Nanobody design against spore germination protein GerPD

The target was spore germination protein GerPD from Sporosarcina, possibly a single domain of it.

Target sequence: MSNTTRPGRNDAPICELLMNLPPLTALTEVVVDGIPFAVTSFININSDTNLAYFLSTVGTTLIVDCDSLSQVSF

Starting nanobody, numbered sequentially along the chain like the target: EVQLQESGGGLVQAGGSLRLSCAASGSLSGYDLAGWYRQAPGKQREVVAVIMSDGSTPYVDSVKGRFTISRDNAKNTVYLQMNSLKPEDTAVYYCNVLGFGSPPWEEWGKGTLVTVSS

In silico complex, binder last:
Amino acid sequence: MSNTTRPGRNDAPICELLMNLPPLTALTEVVVDGIPFAVTSFININSDTNLAYFLSTVGTTLIVDCDSLSQVSF
Amino acid sequence: EVQLQESGGGLVQAGGSLRLSCAASGSLSGYDLAGWYRQAPGKQREVVAVIMSDGSTPYVDSVKGRFTISRDNAKNTVYLQMNSLKPEDTAVYYCNVLGFGSPPWEEWGKGTLVTVSS
Repeated sequence: MSNTTRPGRNDAPICELLMNLPPLTALTEVVVDGIPFAVTSFININSDTNLAYFLSTVGTTLIVDCDSLSQVSF
Repeated sequence: EVQLQESGGGLVQAGGSLRLSCAASGSLSGYDLAGWYRQAPGKQREVVAVIMSDGSTPYVDSVKGRFTISRDNAKNTVYLQMNSLKPEDTAVYYCNVLGFGSPPWEEWGKGTLVTVSS
């Protein structure tokens, strides 16, 4: 079935995915503006600000506008 | 601007309890989320529990039912009550807050050591 909604528009499918993903779900990588970042966990997303929070493999918090995400890997 | 100080760590026998405190030098009423993280020697830092501004408190599966995160806004303090402690809970525990802003900001505490002996 073809996707009738384009990624990165008002539908923001990665934002919607994260808003439905349980907080603290284990992840391996996120891609932000085409740049991959190694992560261990999705922390949470704030739907009022669209800011997503991840714990990186080096122990820092990666704070990302979810509209800038093109890929999340489990 | 906000500085965080953890306390309450120490040596405890398996099955015991500890309460960690994270005191902030300023108001926590403007944060987006606060949380506790831990790092065992030679391992990556991992998330333990977070508390959002809306009050929700997710936990990593390995601590569900044993740990409770809470906050007291009047004291600008975030707590982690740790019950039924196991040797695998041994780690340095760090608190972290993420705040609204442009850009968003974060602060980490210095950490407090928890050692759980069998």

Every structure and effect reported here came from a computed prediction of the interface, and nothing was measured.

The first candidate carried L98I, in the binder's CDR3, where the leucine lay against Y53 and T61 on the target's strands. It ranked higher than the starting design and became the current lead. The isoleucine kept those contacts and also reached target I63. Moving the branch closer to the backbone probably gave a better fit to this patch without sacrificing hydrophobic character.

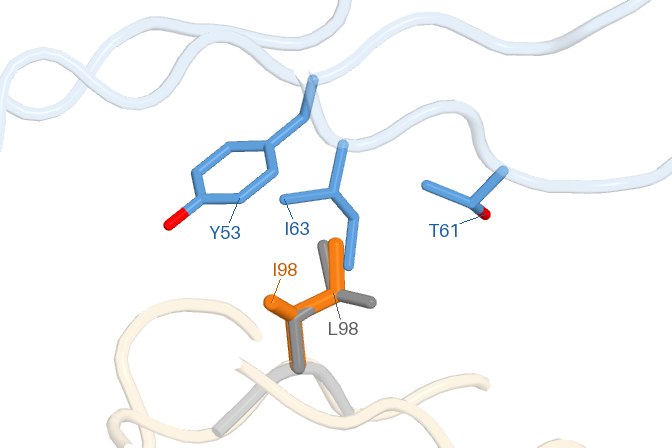
L98I beside target Y53, T61 and I63, with the old side chain in gray, the new one in orange and the target's residues in blue. These views use one predicted model apiece and draw its polar contacts as dashes; the text counts only contacts that most of the models share.

The next edit was Y59F, which removed the hydroxyl from a CDR2 tyrosine that only grazed target L24. The predicted effect was negative, and the edit was dropped. The phenylalanine stayed just as marginal, while binder V47 lost its contact with target I43. The local contacts did not explain the decline.

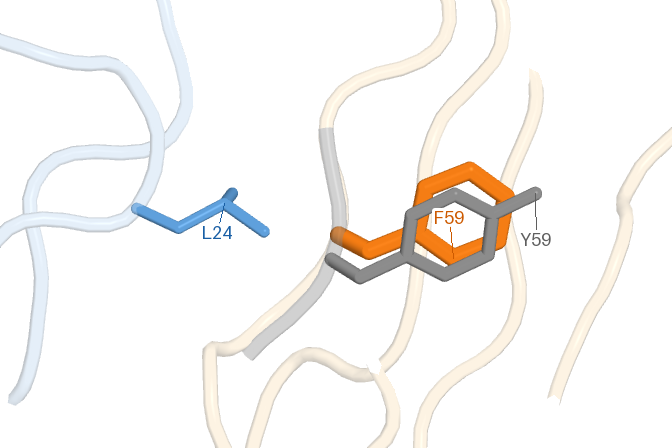
Y59F near target L24.

One position earlier in CDR2, P58L replaced a proline that rested against the target's loop residues P23 and L24. This candidate ranked far lower than the current lead. It could not be placed reliably on the target, so no new contacts could be read. Leucine may simply have been too bulky for the space beside that loop.

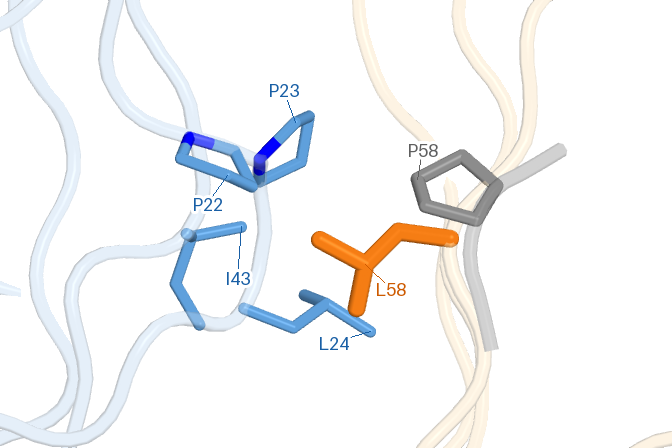
P58L overlaid on the earlier design's pose, with target P22, P23, L24 and I43.

V50L lengthened a CDR2 valine that touched target L24. It was predicted to impair binding severely and was not kept. The leucine met both L24 and I43 of the target, and binder Y37 picked up I43 as well, but binder V47 lost it. The larger side chain may have crowded a spot that valine already filled well.

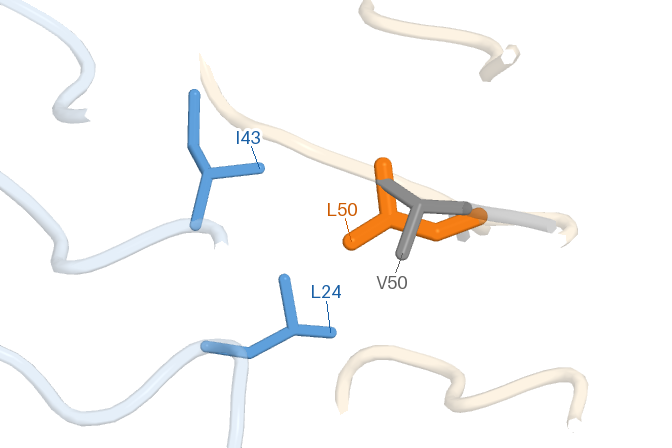
V50L with target L24 and I43.

In CDR3, F100T exchanged a phenylalanine that leaned on the target's loop residue T49 for a small polar residue. The candidate outperformed the current lead in silico and took its place, carrying L98I and F100T. The threonine left T49 and only brushed target N46 and Y53. No substantial new contact accounted for the gain, so the benefit may have come from removing a large ring from fairly polar surroundings.

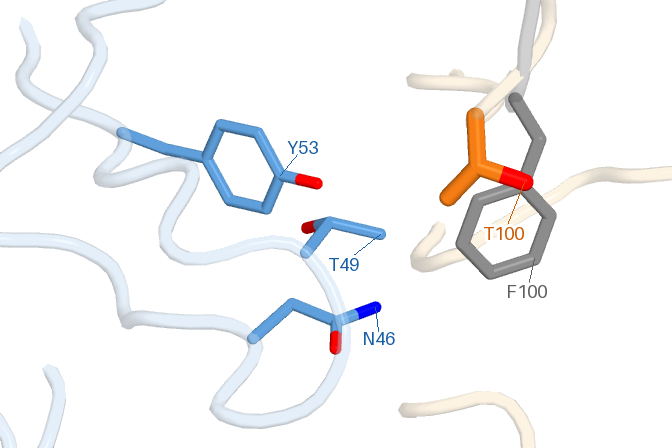
F100T among target N46, T49 and Y53.

D32P and P104A were then made together. Binder D32, in CDR1, lay against target N46 and Y53 and hydrogen-bonded to both, while binder P104, in CDR3, covered target L51 and I63. The predicted effect of the pair was strongly negative, and neither edit was retained. P32 had no lasting contact with the target, and A104 kept only I63. Binder E106 gained packing and a backbone hydrogen bond at target T61 but left I63, and binder W108 came away from target L55. Lost hydrogen bonds and reduced hydrophobic cover were both plausible causes, which this candidate could not separate.

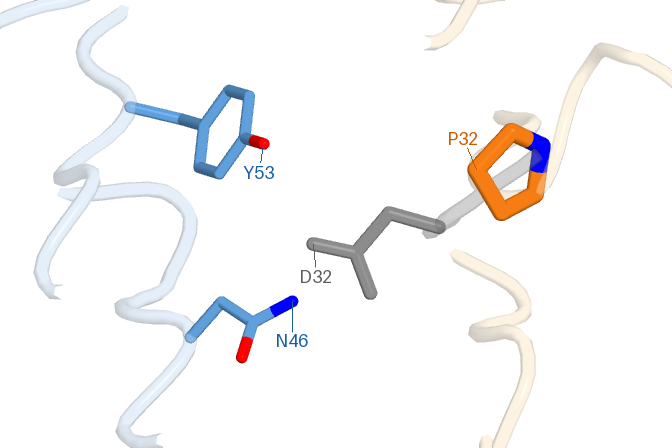
D32P with target N46 and Y53.

A34L enlarged a CDR1 alanine that made no consistent contact with the target. It ranked lower, leaving the current lead in place. The leucine did not engage the target either, although binder Q44 gained a contact with target T40 and binder E106 lost its contact with target I63. Any harm was probably indirect, perhaps from extra bulk disturbing the nanobody's own packing.

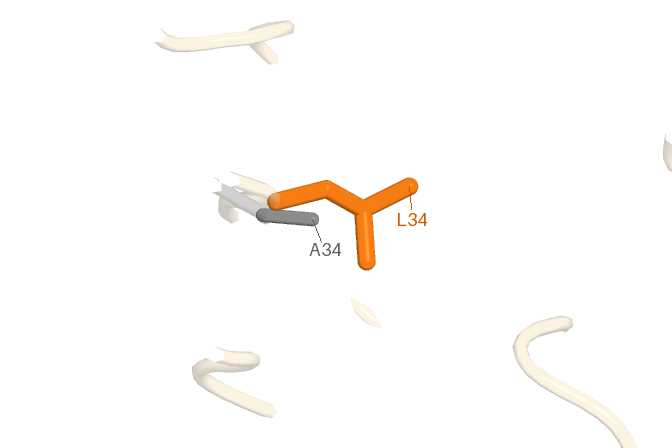
A34L, with no target residue close enough to be drawn.

D32I put a hydrophobic side chain in place of the CDR1 aspartate that hydrogen-bonded to target N46 and Y53. This candidate underperformed by a wide margin in silico and was set aside. The isoleucine still touched Y53 but lost N46 and the hydrogen bonds. Further off, binder V47 let go of target I43, and binder P104 and E106 let go of target I63. The spread of losses suggested that the aspartate helped hold the whole nanobody in position.

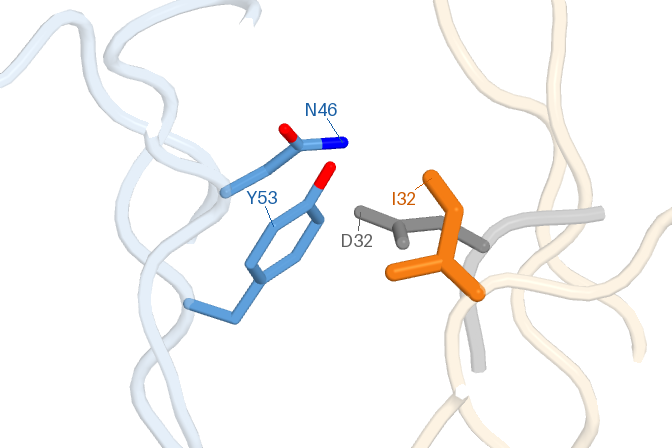
D32I next to target N46 and Y53.

At the base of CDR3, N96L replaced an asparagine that made only glancing contact with target T61. The candidate ranked far below the current lead and was discarded. The prediction gave no dependable binding arrangement, and so slight an original contact did not explain so large a drop. The asparagine may have supported the shape of CDR3 or of the binding face.

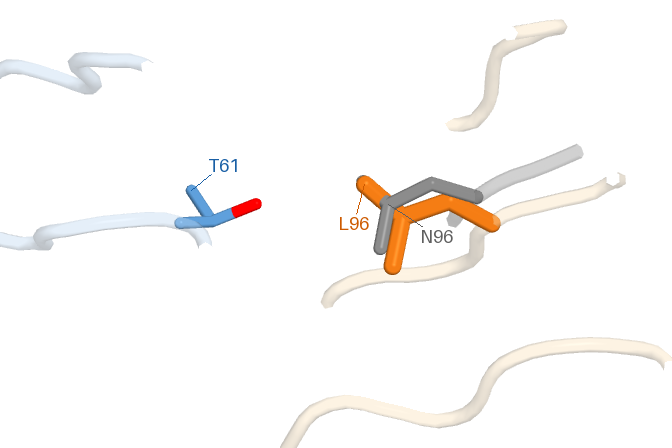
N96L near target T61.

L33I swapped one isomer for another in CDR1, where the leucine sat against target I43 and Y53. The predicted effect was neutral, so the current lead kept its leucine. The isoleucine touched the same residues, though binder E106 lost target I63. Either branching pattern apparently suited this hydrophobic spot.

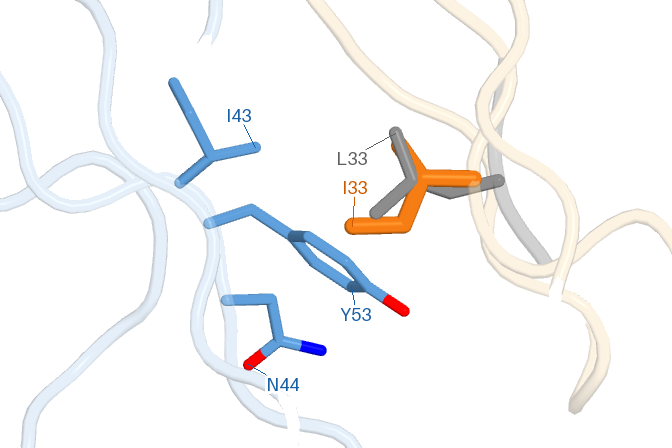
L33I with target I43, N44 and Y53.

D32T offered a short, neutral hydroxyl side chain in place of the aspartate bonded to target N46 and Y53. It was predicted to impair binding greatly and was not adopted. The threonine only skimmed Y53 and reproduced none of the aspartate's hydrogen bonds. Binder P104 lost target L51 and I63, and binder E106 moved from target I63 toward T61, adding packing and a backbone hydrogen bond there. Polarity alone was not enough. Taken with the isoleucine and proline variants, this pointed to a need for the reach and hydrogen-bond acceptors of the carboxylate.

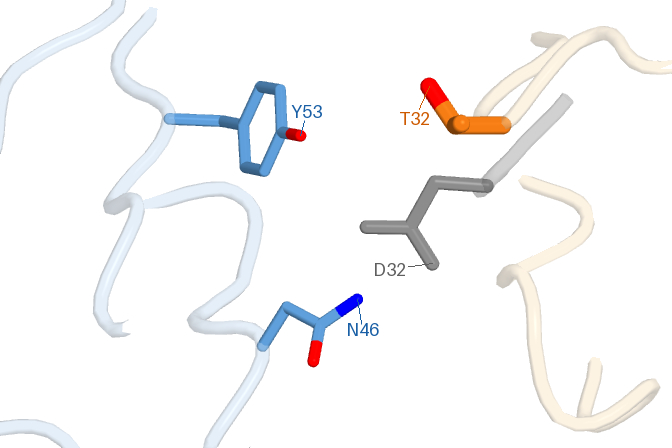
D32T beside target N46 and Y53.

V50Y introduced an aromatic ring at the CDR2 valine that contacted target L24. Its predicted effect was heavily negative, and the valine stayed. The tyrosine lay against target L24, I43 and N44, and formed hydrogen bonds to N44 and the backbone of I43. Meanwhile, binder I98, E106 and W108 lost their packing with target T61, I63 and L55, respectively. As with leucine here, a larger residue gained contacts locally and cost others, probably by wedging the surfaces out of their better fit.

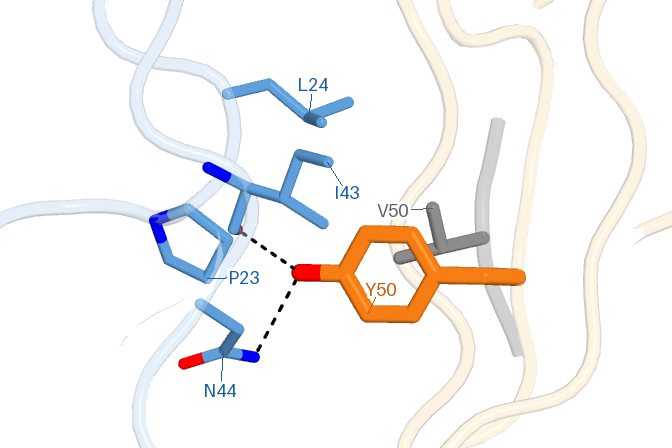
V50Y with target P23, L24, I43 and N44.

The following candidate combined L33V in CDR1 with P58A in CDR2. The leucine had touched target I43 and Y53, and the proline target P23 and L24. Together the edits were predicted to improve binding, and both joined L98I and F100T in the current lead. V33 kept only Y53, and A58 only L24. Smaller side chains may have let the surfaces settle together more comfortably, but neither edit was tried alone, so the gain belonged to the pair.

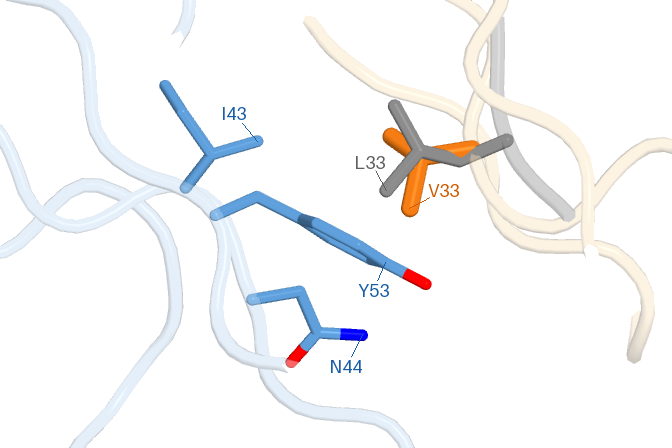
L33V with target I43, N44 and Y53.

P104Y placed a tyrosine at the CDR3 proline that covered target L51 and I63. It ranked about level with the current lead and was not carried forward. The tyrosine contacted the same residues, which suggested that either ring could cover this hydrophobic patch and that extra size brought no advantage.

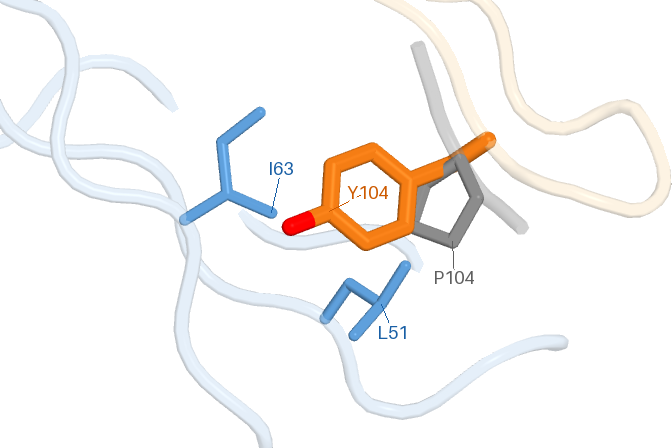
P104Y against target L51 and I63.

A58S added a hydroxyl to the CDR2 alanine resting on target L24. In silico it performed much like the current lead, which kept the alanine. The serine preserved the L24 contact and formed no hydrogen bond with the target. Given the earlier leucine result, size seemed to matter more than polarity at this position.

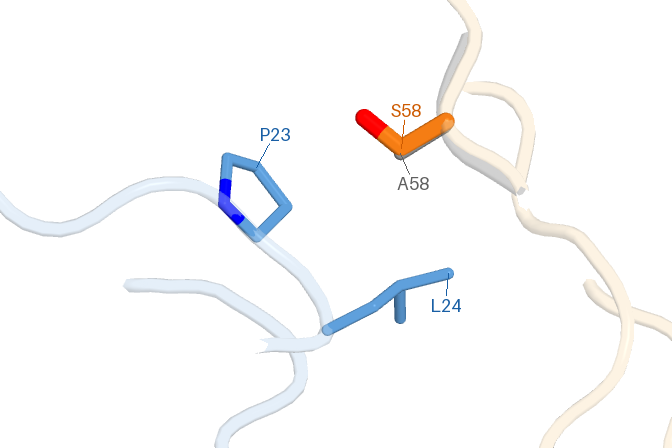
A58S near target P23 and L24.

Y59F was tried again, now in the current lead with its four edits, where the tyrosine still only brushed target L24. This time the predicted effect was negligible, and the tyrosine was retained. The phenylalanine remained at the fringe of L24. The earlier penalty therefore seemed to depend on the rest of the design, and did not indicate a general need for the hydroxyl.

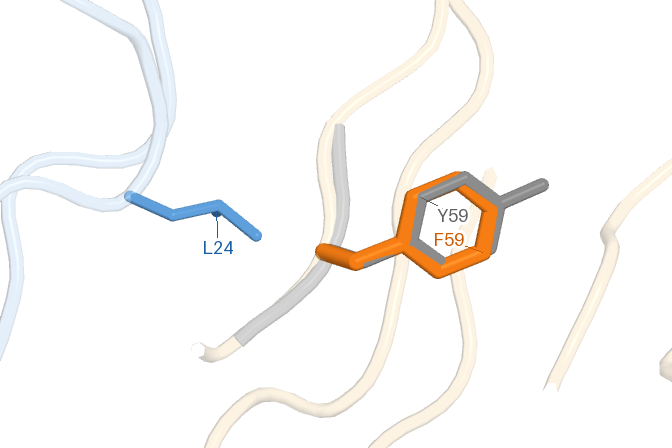
Y59F beside target L24.

Y59D replaced the same lightly touching CDR2 tyrosine with a short, charged residue. It ranked neither clearly higher nor lower, and the current lead stood. The aspartate also just grazed target L24. Tolerance of such different chemistry suggested that this position contributed little to the interface in this design.

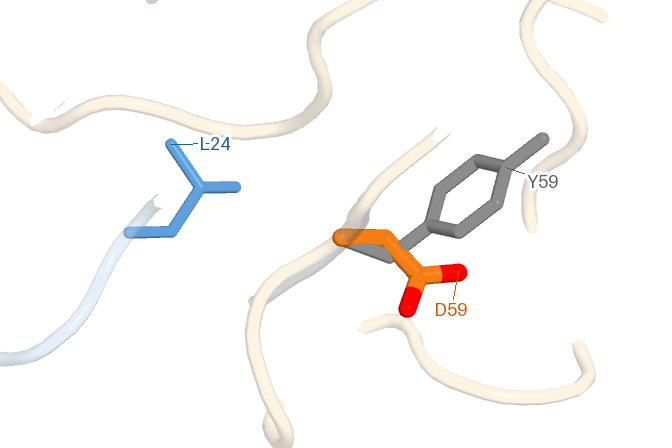
Y59D near target L24.

The best design overall carried L33V, P58A, L98I and F100T. It ranked far higher than the starting nanobody, and its interface was predicted with confidence.

Final sequence: EVQLQESGGGLVQAGGSLRLSCAASGSLSGYDVAGWYRQAPGKQREVVAVIMSDGSTAYVDSVKGRFTISRDNAKNTVYLQMNSLKPEDTAVYYCNVIGTGSPPWEEWGKGTLVTVSS

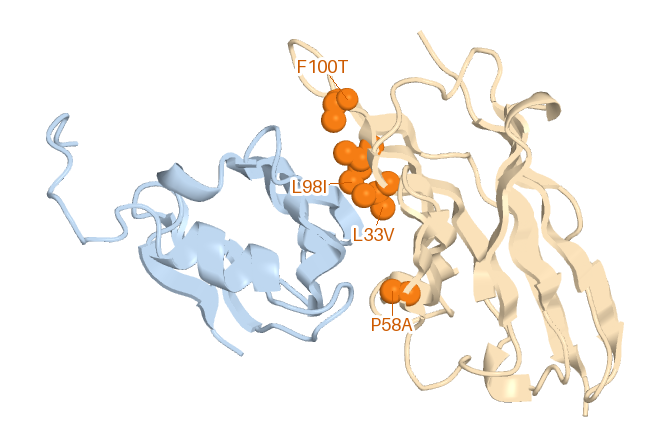
The whole final complex, with the target in pale blue, the binder in pale orange and the side chains that differ from the start as orange spheres.

Taken together, the predictions favored a binder that anchored itself at target N46 and Y53 and laid mostly compact hydrophobic side chains over the surrounding surface. Aspartate at binder position 32 supplied the anchoring hydrogen bonds, and every candidate that replaced it ranked far lower. Isoleucine was preferred to leucine at binder position 98, against target Y53 and T61, with an aliphatic residue at 33 also resting on Y53. At binder position 104, proline or tyrosine covered target L51 and I63, while at 100 a small threonine was preferred to phenylalanine. Target L24 was best met by small binder residues, with valine at 50 and alanine or serine at 58.

Other binder residues completed the modelled interface, although they were never varied. Y37, V47 and W108 gave hydrophobic cover over the patch formed by target L24, I43 and L55, and Q44 touched target T57. Binder R45 hydrogen-bonded to the backbone of target G59, and binder E106 to target T61.

The predictions argued against removing binder D32, enlarging V50, or placing leucine at binder positions 34, 58 or 96, and they showed no gain from editing Y59. On this target they rewarded a close fit that preserved the polar anchor, while bulk that added contacts in one place often cost them in another.